Glu68 stands out on this patch of the target. It sits in a helix beside a second acid, Glu69, at the edge of a surface that is otherwise largely greasy, with Leu58, Leu60, Ile62 and Ile65 close by. A binder here has to satisfy charge and cover oil at once. The target is a NifU-like protein from Bacillota, a family associated with iron-sulfur cluster assembly, and the binder is a nanobody. Structures and binding effects alike were computed by a prediction model, not measured in a laboratory.

In the starting model, the binder's Arg106 forms a salt bridge with Glu68, while CDR1 and CDR2 cover much of the greasy surface. Residues are numbered sequentially along each chain.

Target sequence: MENIDIIQQIKDTLDKIRPFIVRDGGDIEFSRFDEKSGIVYIKFLGACVGCGMIDDTLSLGISTILQEEVPGVTKVEIDPDSIPPAINDFNFEDLN

Starting nanobody: QVKLEESGGGLVQAGGSLRLSCAASERISDYAPLAWFRQAPGAEREFVAVIISGLDFTYYADSVKGRFTISRDNAKVTVYLQMNNLKREDTAVYFCAVRRQSGDYRSAESYDYWGQGTQVTVSS

A model of the two together, with the target as the first chain:
Amino acid sequence: MENIDIIQQIKDTLDKIRPFIVRDGGDIEFSRFDEKSGIVYIKFLGACVGCGMIDDTLSLGISTILQEEVPGVTKVEIDPDSIPPAINDFNFEDLN
Amino acid sequence: QVKLEESGGGLVQAGGSLRLSCAASERISDYAPLAWFRQAPGAEREFVAVIISGLDFTYYADSVKGRFTISRDNAKVTVYLQMNNLKREDTAVYFCAVRRQSGDYRSAESYDYWGQGTQVTVSS
């Protein structure tokens, strides 16, 4: 299976998911796929109050769907470069 | 800490129907994968169905497709499993679970929170 084909399958599946995220005031965008690990990285866009922000719950929900729809996907993670400013402020304090 | 409690099990004749309920002690995120598993005597827990209600996705084990329907109430504290056209092979203890870990969503090891289970027995 070509890398191009799996990336297109990921994008197609994310397009099915996007309307529900947009309804909650946010958006998501494909960033990259690590073929070795099977990890899909996504960008979190906009302010998404109902999405639970950048927590593991959204990633687990998307991961469940991608694992079923796209063979070879094992996990979904949020691209750290797309973390909203509120999350960045939180990380600024160096959590003990 | 969320607590889960299954109910609605019982004895039913083959071809019959049951509806299982799983009550959560608090509202669970719409994006959380919520699943039903079952365990027949002497077997490991087997995946039945999963719902990600906030993304409008459901998936089923092949053995139950077309007969079982997973759903979630508007208050988001109760998950249901509607079981139709029950067969002897469906006899098992049914558990609801919340996914908290990466890995295969069909594997019980991907789920951290479990109910105590409710028995379903399908006769003749």

Each variant below was built on the current lead, which at first is the starting nanobody.

### Variant 1: D56F

Asp56, in CDR2, rested against the target's Phe20. This change put a large aromatic ring in place of a small acid. Predicted affinity hardly moved, and the lead stayed as it was. Phe56 touched Phe20 and Arg23, and the binder's Arg99 gained a hydrogen bond to Ser63. The added aromatic surface apparently brought little net benefit.

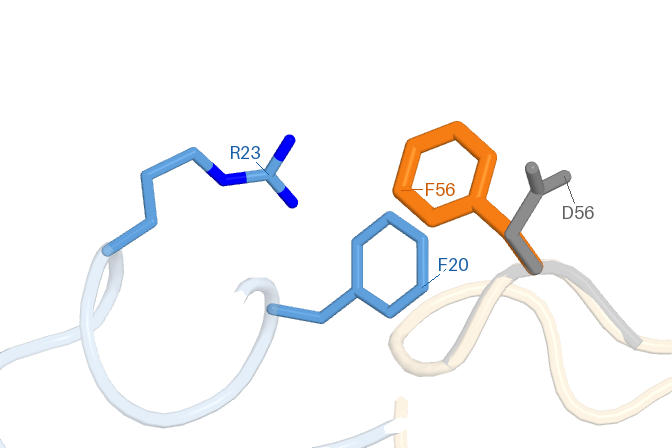
Close-up of D56F with the target's Phe20 and Arg23; the old side chain is gray, the new one orange and the target blue. These views use one predicted model apiece and draw its polar contacts as dashes; only those that persist from model to model count as bonds in the text.

### Variant 2: I52Q/Y59N

Both changes fell in CDR2. Ile52 lay against Gly61 and Thr64, while Tyr59 covered Ile65 and Glu68 and hydrogen-bonded to Glu69. The pair ranked far worse, so neither was kept. The model could not place the interface with confidence, leaving no reliable new contacts. Both replacements trade nonpolar surface for polarity, a likely handicap beside Ile65, but their effects cannot be separated.

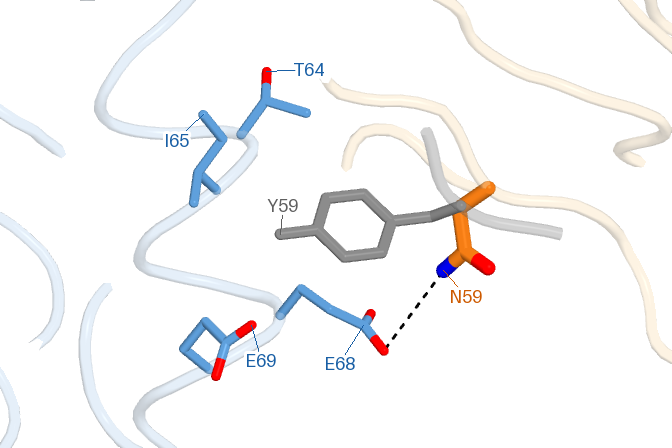
Close-up of Y59N with the target's Thr64, Ile65, Glu68 and Glu69.

### Variant 3: G103D

Gly103, in CDR3, made a hydrogen bond to Gln67 through its backbone. The change added an acidic side chain. The variant ranked level with the lead, which was retained. The backbone bond survived, as it could with a different side chain. Elsewhere Tyr59 lost Ile65 and Glu69, while Ile52, Leu55 and Phe57 picked up new neighbors, perhaps offsetting the loss.

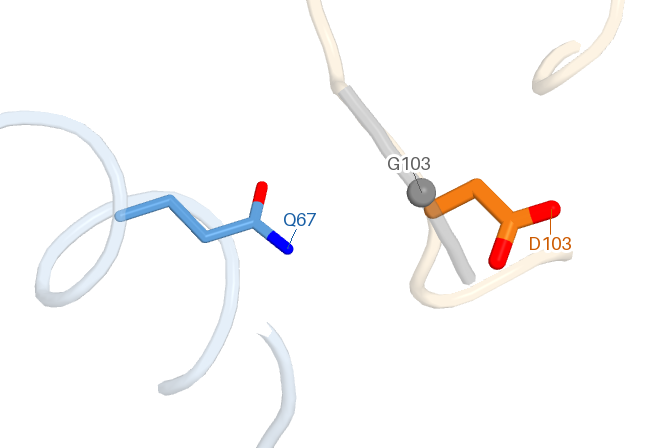
Close-up of G103D with the target's Gln67.

### Variant 4: I52H/R99L/G103L

Ile52 touched Gly61 and Thr64, Arg99 hydrogen-bonded to Thr64, and Gly103 held Gln67 through its backbone. The three changes together made a far poorer predicted binder, and the lead did not change. His52 bonded to Thr64 and touched Ile65, Leu99 met Leu60, and the backbone bond at 103 remained. These contacts do not explain so large a drop, nor show which change caused it.

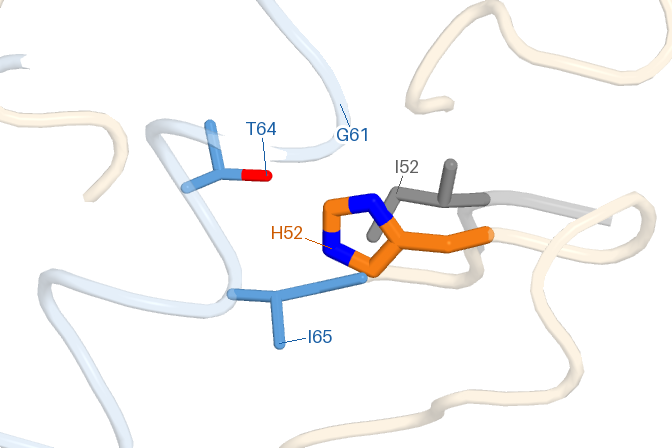
Close-up of I52H with the target's Gly61, Thr64 and Ile65.

### Variant 5: Y31Q

Tyr31, in CDR1, hydrogen-bonded to Asp24 and lay over Thr57 and Leu58. Glutamine is polar too, but has no ring. Predicted affinity fell sharply, and Tyr31 stayed. No trustworthy placement emerged for the new side chain. As the only change, it points to position 31 itself; the likely loss is aromatic surface over Leu58.

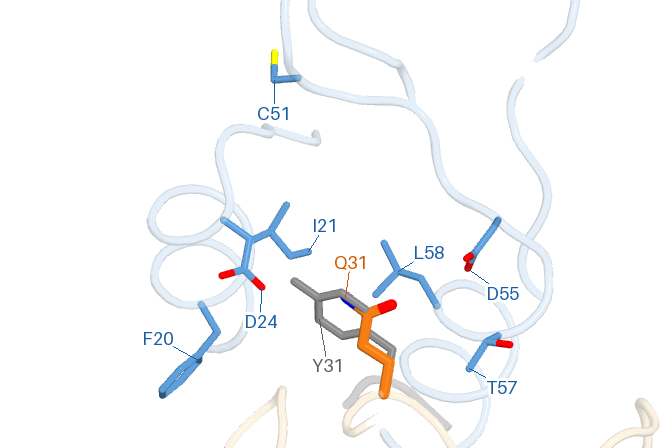
Close-up of Y31Q with the target's Phe20, Ile21, Asp24, Cys51, Asp55, Thr57 and Leu58.

### Variant 6: V50Y

Val50, at the start of CDR2, rested on Thr64. Tyrosine is much bulkier. The variant ranked worse and was dropped. Tyr50 still met Thr64, but Tyr59 lost Ile65 and its bond to Glu69, even as Pro33, Ile52 and Leu55 gained contacts. Crowding is a plausible cause, though G103D showed the same Tyr59 losses at no predicted cost.

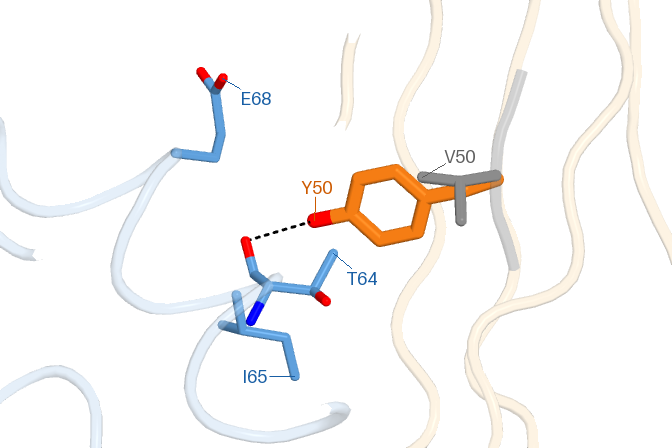
Close-up of V50Y with the target's Thr64, Ile65 and Glu68.

### Variant 7: S102Q

Ser102, in CDR3, touched only Lys75. Glutamine is longer and can still hydrogen-bond. This variant ranked better and became the current lead, so S102Q was carried forward. Gln102 reached Leu60, Ser63, Lys75 and Val76, and its side chain bonded to the backbone of Val76. The extra length probably accounts for the broader contact.

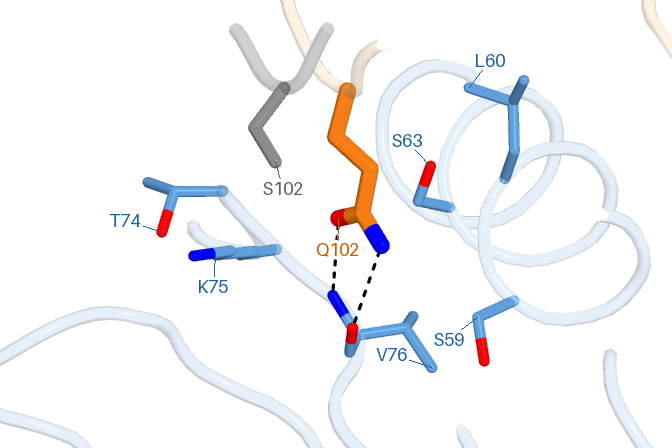
Close-up of S102Q with the target's Ser59, Leu60, Ser63, Thr74, Lys75 and Val76.

### Variant 8: Y31Q/R100Y/Q102T

Here Tyr31 still held Asp24, Thr57 and Leu58, Arg100 grazed Leu60, and Gln102 had its newly gained contacts. Changing all three gave a far lower predicted rank, and the lead stood. None of the new side chains could be placed reliably. Y31Q had been similarly costly alone, so it may well dominate; the other two changes cannot be judged.

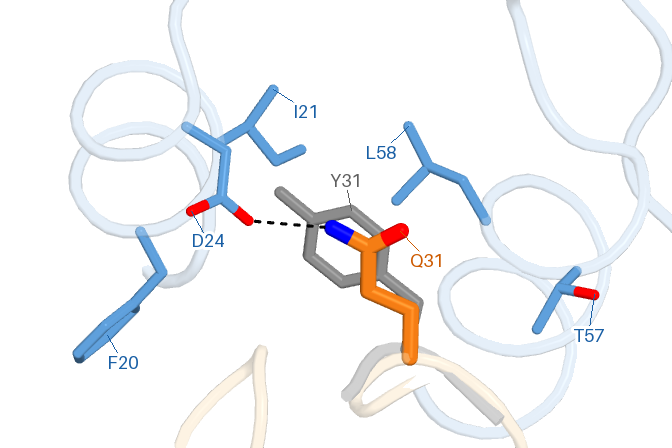
Close-up of Y31Q with the target's Phe20, Ile21, Asp24, Thr57 and Leu58.

### Variant 9: L55V/R100F/G103H

Leu55, in CDR2, nestled among Ile17, Leu58, Gly61, Ile62 and Ile65. Arg100 and Gly103 made only glancing contact, with Leu60 and Gln67 respectively. The combination was a much poorer predicted binder and was set aside. Its interface was too uncertain to read. Valine is shorter than leucine and may fill the greasy pocket less well, but the other changes could share the blame.

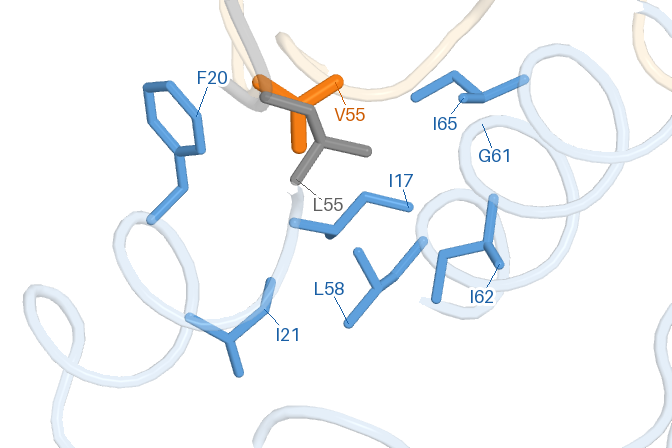
Close-up of L55V with the target's Ile17, Phe20, Ile21, Leu58, Gly61, Ile62 and Ile65.

### Variant 10: G54E/Y59N

Gly54 skimmed Phe20 and Arg23, while Tyr59 covered Ile65 and Glu68 and bonded to Glu69. Predicted affinity fell, leaving the lead in place. Glu54 settled against Asp24, another acid, and Asn59 kept only a hydrogen bond to Glu68. Like charges at 54 probably hurt, though the smaller side chain at 59 may also have contributed.

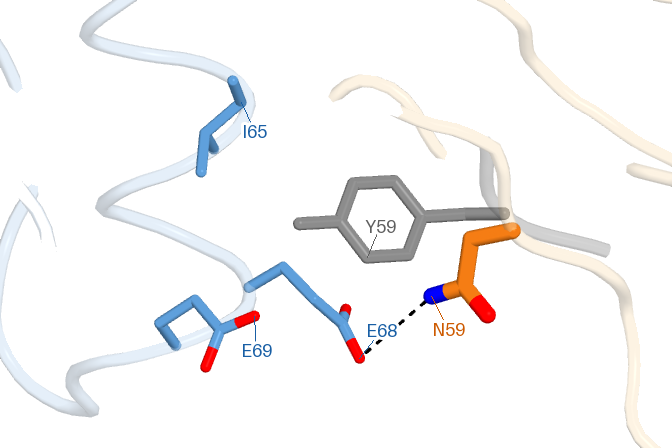
Close-up of Y59N with the target's Ile65, Glu68 and Glu69.

### Variant 11: Y59E

This time Tyr59, with the same contacts, was changed alone, to an acid. The variant ranked far worse and the tyrosine was retained. Glu59 sat against Glu68, and the whole predicted pose shifted. Repulsion between the two negative charges is the likely reason.

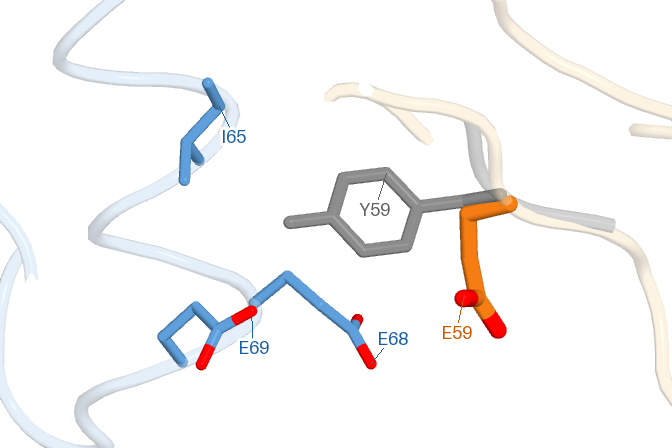
Close-up of Y59E with the target's Ile65, Glu68 and Glu69.

### Variant 12: F57V/R99L

Phe57 covered Ile65 from CDR2. Arg99, in CDR3, touched Leu60 and hydrogen-bonded to Thr64. With both changed, the variant ranked better and took over as the current lead, adding F57V and R99L to S102Q. Val57 kept Ile65, Leu99 kept Leu60 without the Thr64 bond, and Ile52 gained Gly61 and Ile65. Leucine suits a greasy neighbor such as Leu60, but the gain belongs to the pair.

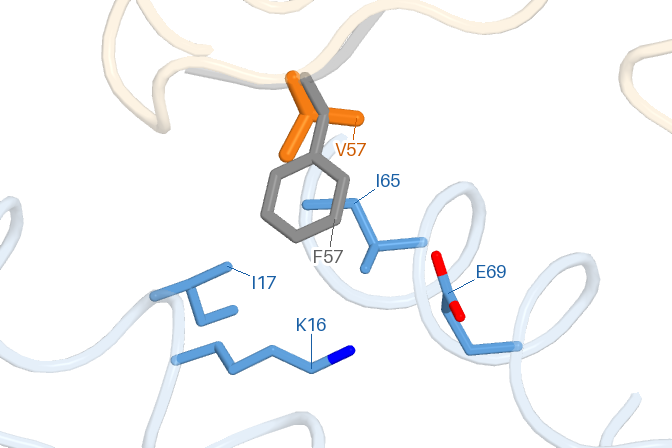
Close-up of F57V with the target's Lys16, Ile17, Ile65 and Glu69.

### Variant 13: L55V/L99E

Leu55 reached Ile17, Ile21, Leu58, Gly61 and Ile65; Leu99 lay on Leu60. The two changes lowered predicted affinity and were not adopted. Val55 kept Ile65 and met Phe20 but lost the rest, while Glu99 swapped Leu60 for a hydrogen bond to Thr64. The likely cost is lost nonpolar contact, at one position or both.

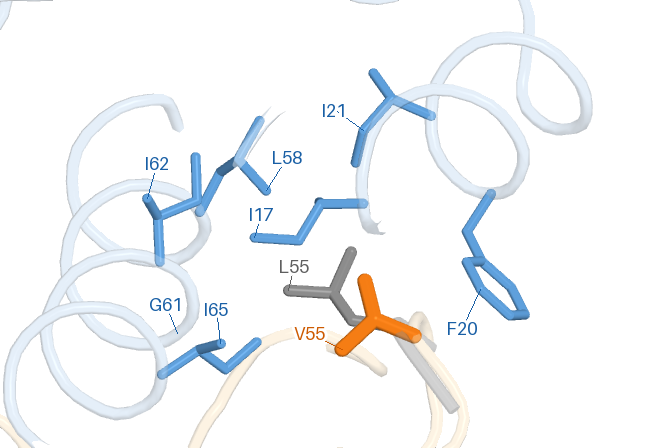
Close-up of L55V with the target's Ile17, Phe20, Ile21, Leu58, Gly61, Ile62 and Ile65.

### Variant 14: P33K/Y105F

Pro33, in CDR1, rested on Leu60 and Gly61. Tyr105, in CDR3, touched Thr64 and Glu68 and hydrogen-bonded to Glu68. The double change ranked far worse, so the lead held. The model gave no dependable interface. A charged lysine is a poor match for Leu60, which may be the problem, but losing the tyrosine's hydroxyl cannot be ruled out.

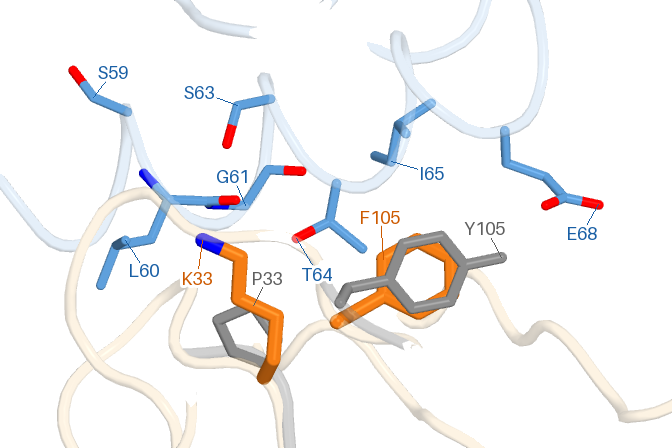
P33K and Y105F laid onto the earlier design's pose, with the target's Ser59, Leu60, Gly61, Ser63, Thr64, Ile65 and Glu68.

### Variant 15: G103R/D104P/Y105P

Three neighbors in CDR3 changed together. Gly103 held Gln67 through its backbone, Asp104 brushed the same residue, and Tyr105 touched Thr64 and bonded to Glu68. The variant was a better predicted binder and became the current lead, with all three changes carried forward. The bonds from 103 and 105 disappeared, yet Pro105 covered Thr64, Gln67 and Glu68, and Arg106 pressed closer to Glu68. That compact, nonpolar contact may compensate, though no single change can claim the gain.

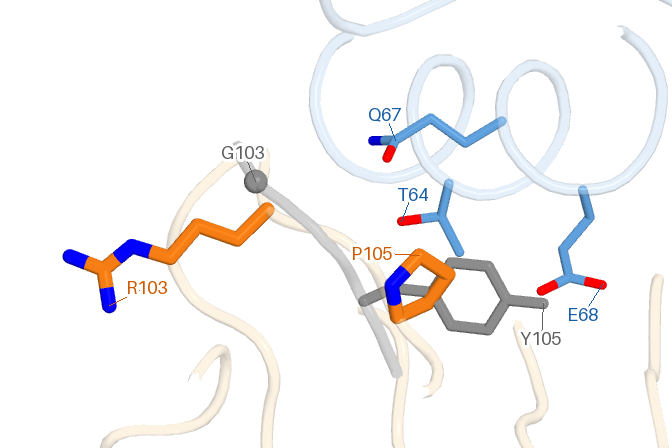
Close-up of G103R and Y105P with the target's Thr64, Gln67 and Glu68.

### Variant 16: V57T/Y59F/P104L

Val57 touched Ile65, Tyr59 covered Ile65, Glu68 and Glu69 with a bond to Glu69, and Pro104 grazed Gln67. Changing all three left the predicted ranking about even, and the lead was kept. Each new side chain held its predecessor's neighbors; only the Glu69 bond vanished. Phenylalanine preserves the aromatic ring, which may be why its missing hydroxyl cost little here.

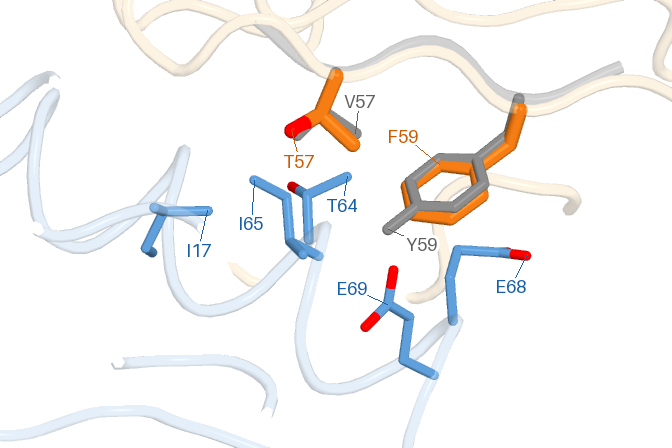
Close-up of V57T and Y59F with the target's Ile17, Thr64, Ile65, Glu68 and Glu69.

### Variant 17: Y59K/R106F

Tyr59 had the contacts just described, and Arg106 paired with Glu68 in a salt bridge. The changes moved the positive charge from 106 to 59. Predicted affinity dropped steeply, and both were rejected. Lys59 formed salt bridges with Glu68 and Glu69 but left Ile65, while Phe106 merely touched Glu68. Charge at 59 apparently did not make up for the lost ring and the lost arginine.

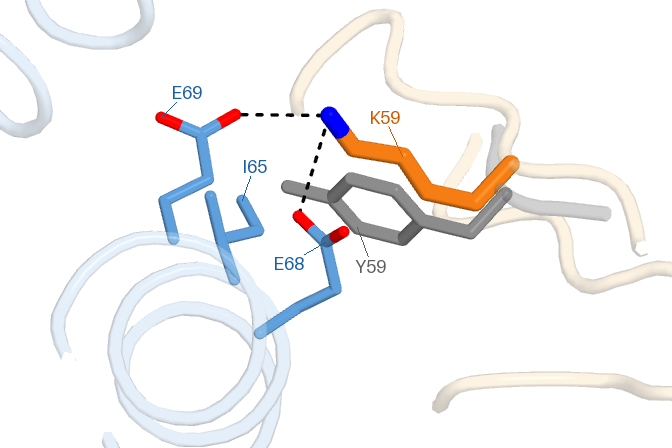
Close-up of Y59K with the target's Ile65, Glu68 and Glu69.

### Variant 18: Y31M/L55W

Tyr31 bonded to Asp24 above Thr57 and Leu58, and Leu55 filled its greasy pocket. Both changes kept nonpolar bulk. The variant ranked worse, and the lead remained. Met31 lost the Asp24 bond, and Trp55 gained Phe20 and Ile62 but lost Gly61. Nearby, Ser29 and Asp56 let go of Thr57 and Phe20. Tryptophan's size may have disturbed these neighbors, although Y31M could be responsible.

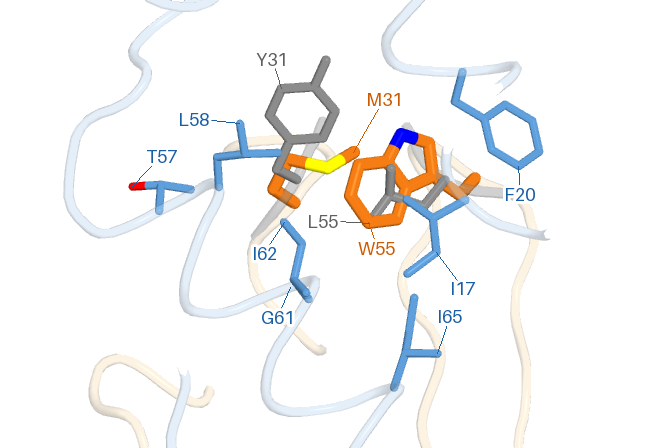
Close-up of Y31M and L55W with the target's Ile17, Phe20, Thr57, Leu58, Gly61, Ile62 and Ile65.

### Variant 19: S53A

Ser53, in CDR2, had no lasting contact with the target. Alanine removes its hydroxyl. The ranking was essentially unchanged, and the serine stayed. Ala53 made no lasting contact either, which fits the flat result.

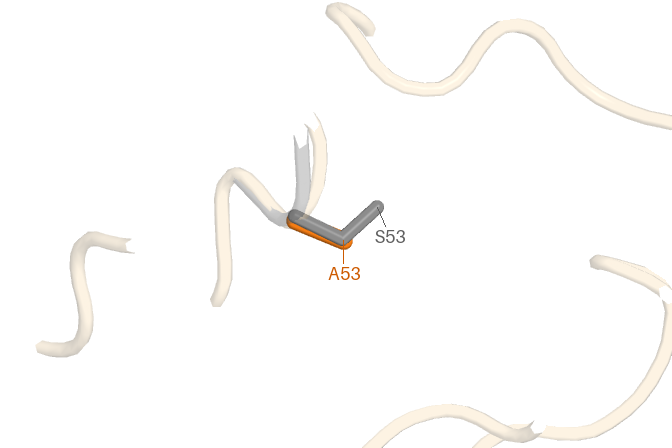
Close-up of S53A, with no target residue near enough to be drawn.

### The final design

The overall best is the lead from variant 15, carrying F57V, R99L, S102Q, G103R, D104P and Y105P. It ranked far better than the starting nanobody, with a confidently predicted interface.

Final nanobody: QVKLEESGGGLVQAGGSLRLSCAASERISDYAPLAWFRQAPGAEREFVAVIISGLDVTYYADSVKGRFTISRDNAKVTVYLQMNNLKREDTAVYFCAVLRQQRPPRSAESYDYWGQGTQVTVSS

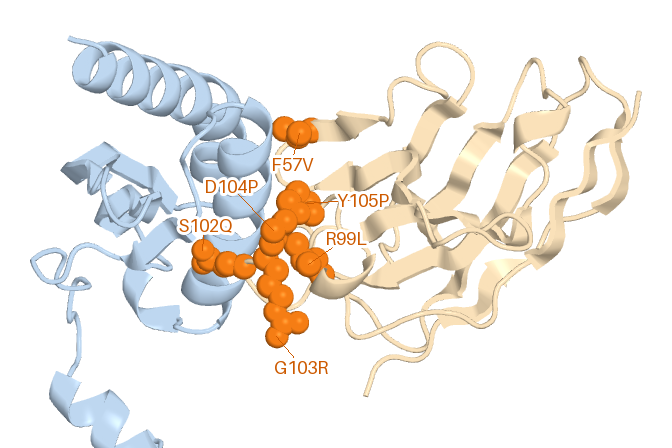
The whole final complex, target pale blue and binder pale orange, with changed side chains as orange spheres.

### What this target wants from a binder

The predictions favor an aromatic residue at two places. Tyr31 serves Asp24 and Leu58 together, and glutamine there was costly even alone. At 59, a ring over Ile65 beside the two glutamates looks important: phenylalanine was tolerated in company, glutamate failed alone, and asparagine and lysine appeared only in losing combinations.

Between them, leucine at 55 is the favored fit for the greasy pocket. Valine and tryptophan both appeared in poorer variants, though never alone. Position 50 favors a small valine over tyrosine. Ile52 and Pro33 look worth keeping, on weaker evidence, since they were only changed alongside other residues.

In CDR3, a long polar glutamine at 102 has the clearest support, reaching Leu60 and the backbone of Val76. Leucine at 99 suits Leu60, but it appeared in both a better and a far worse variant. Proline at 105 worked as part of a trio, and Arg106 is a sensible partner for Glu68, although its value was never isolated.

Above all, the predictions favor keeping acids away from Glu68, and probably from Asp24 too. They also caution against trading greasy cover for polarity. Positions 53 and 56 seem forgiving, so effort is better spent elsewhere.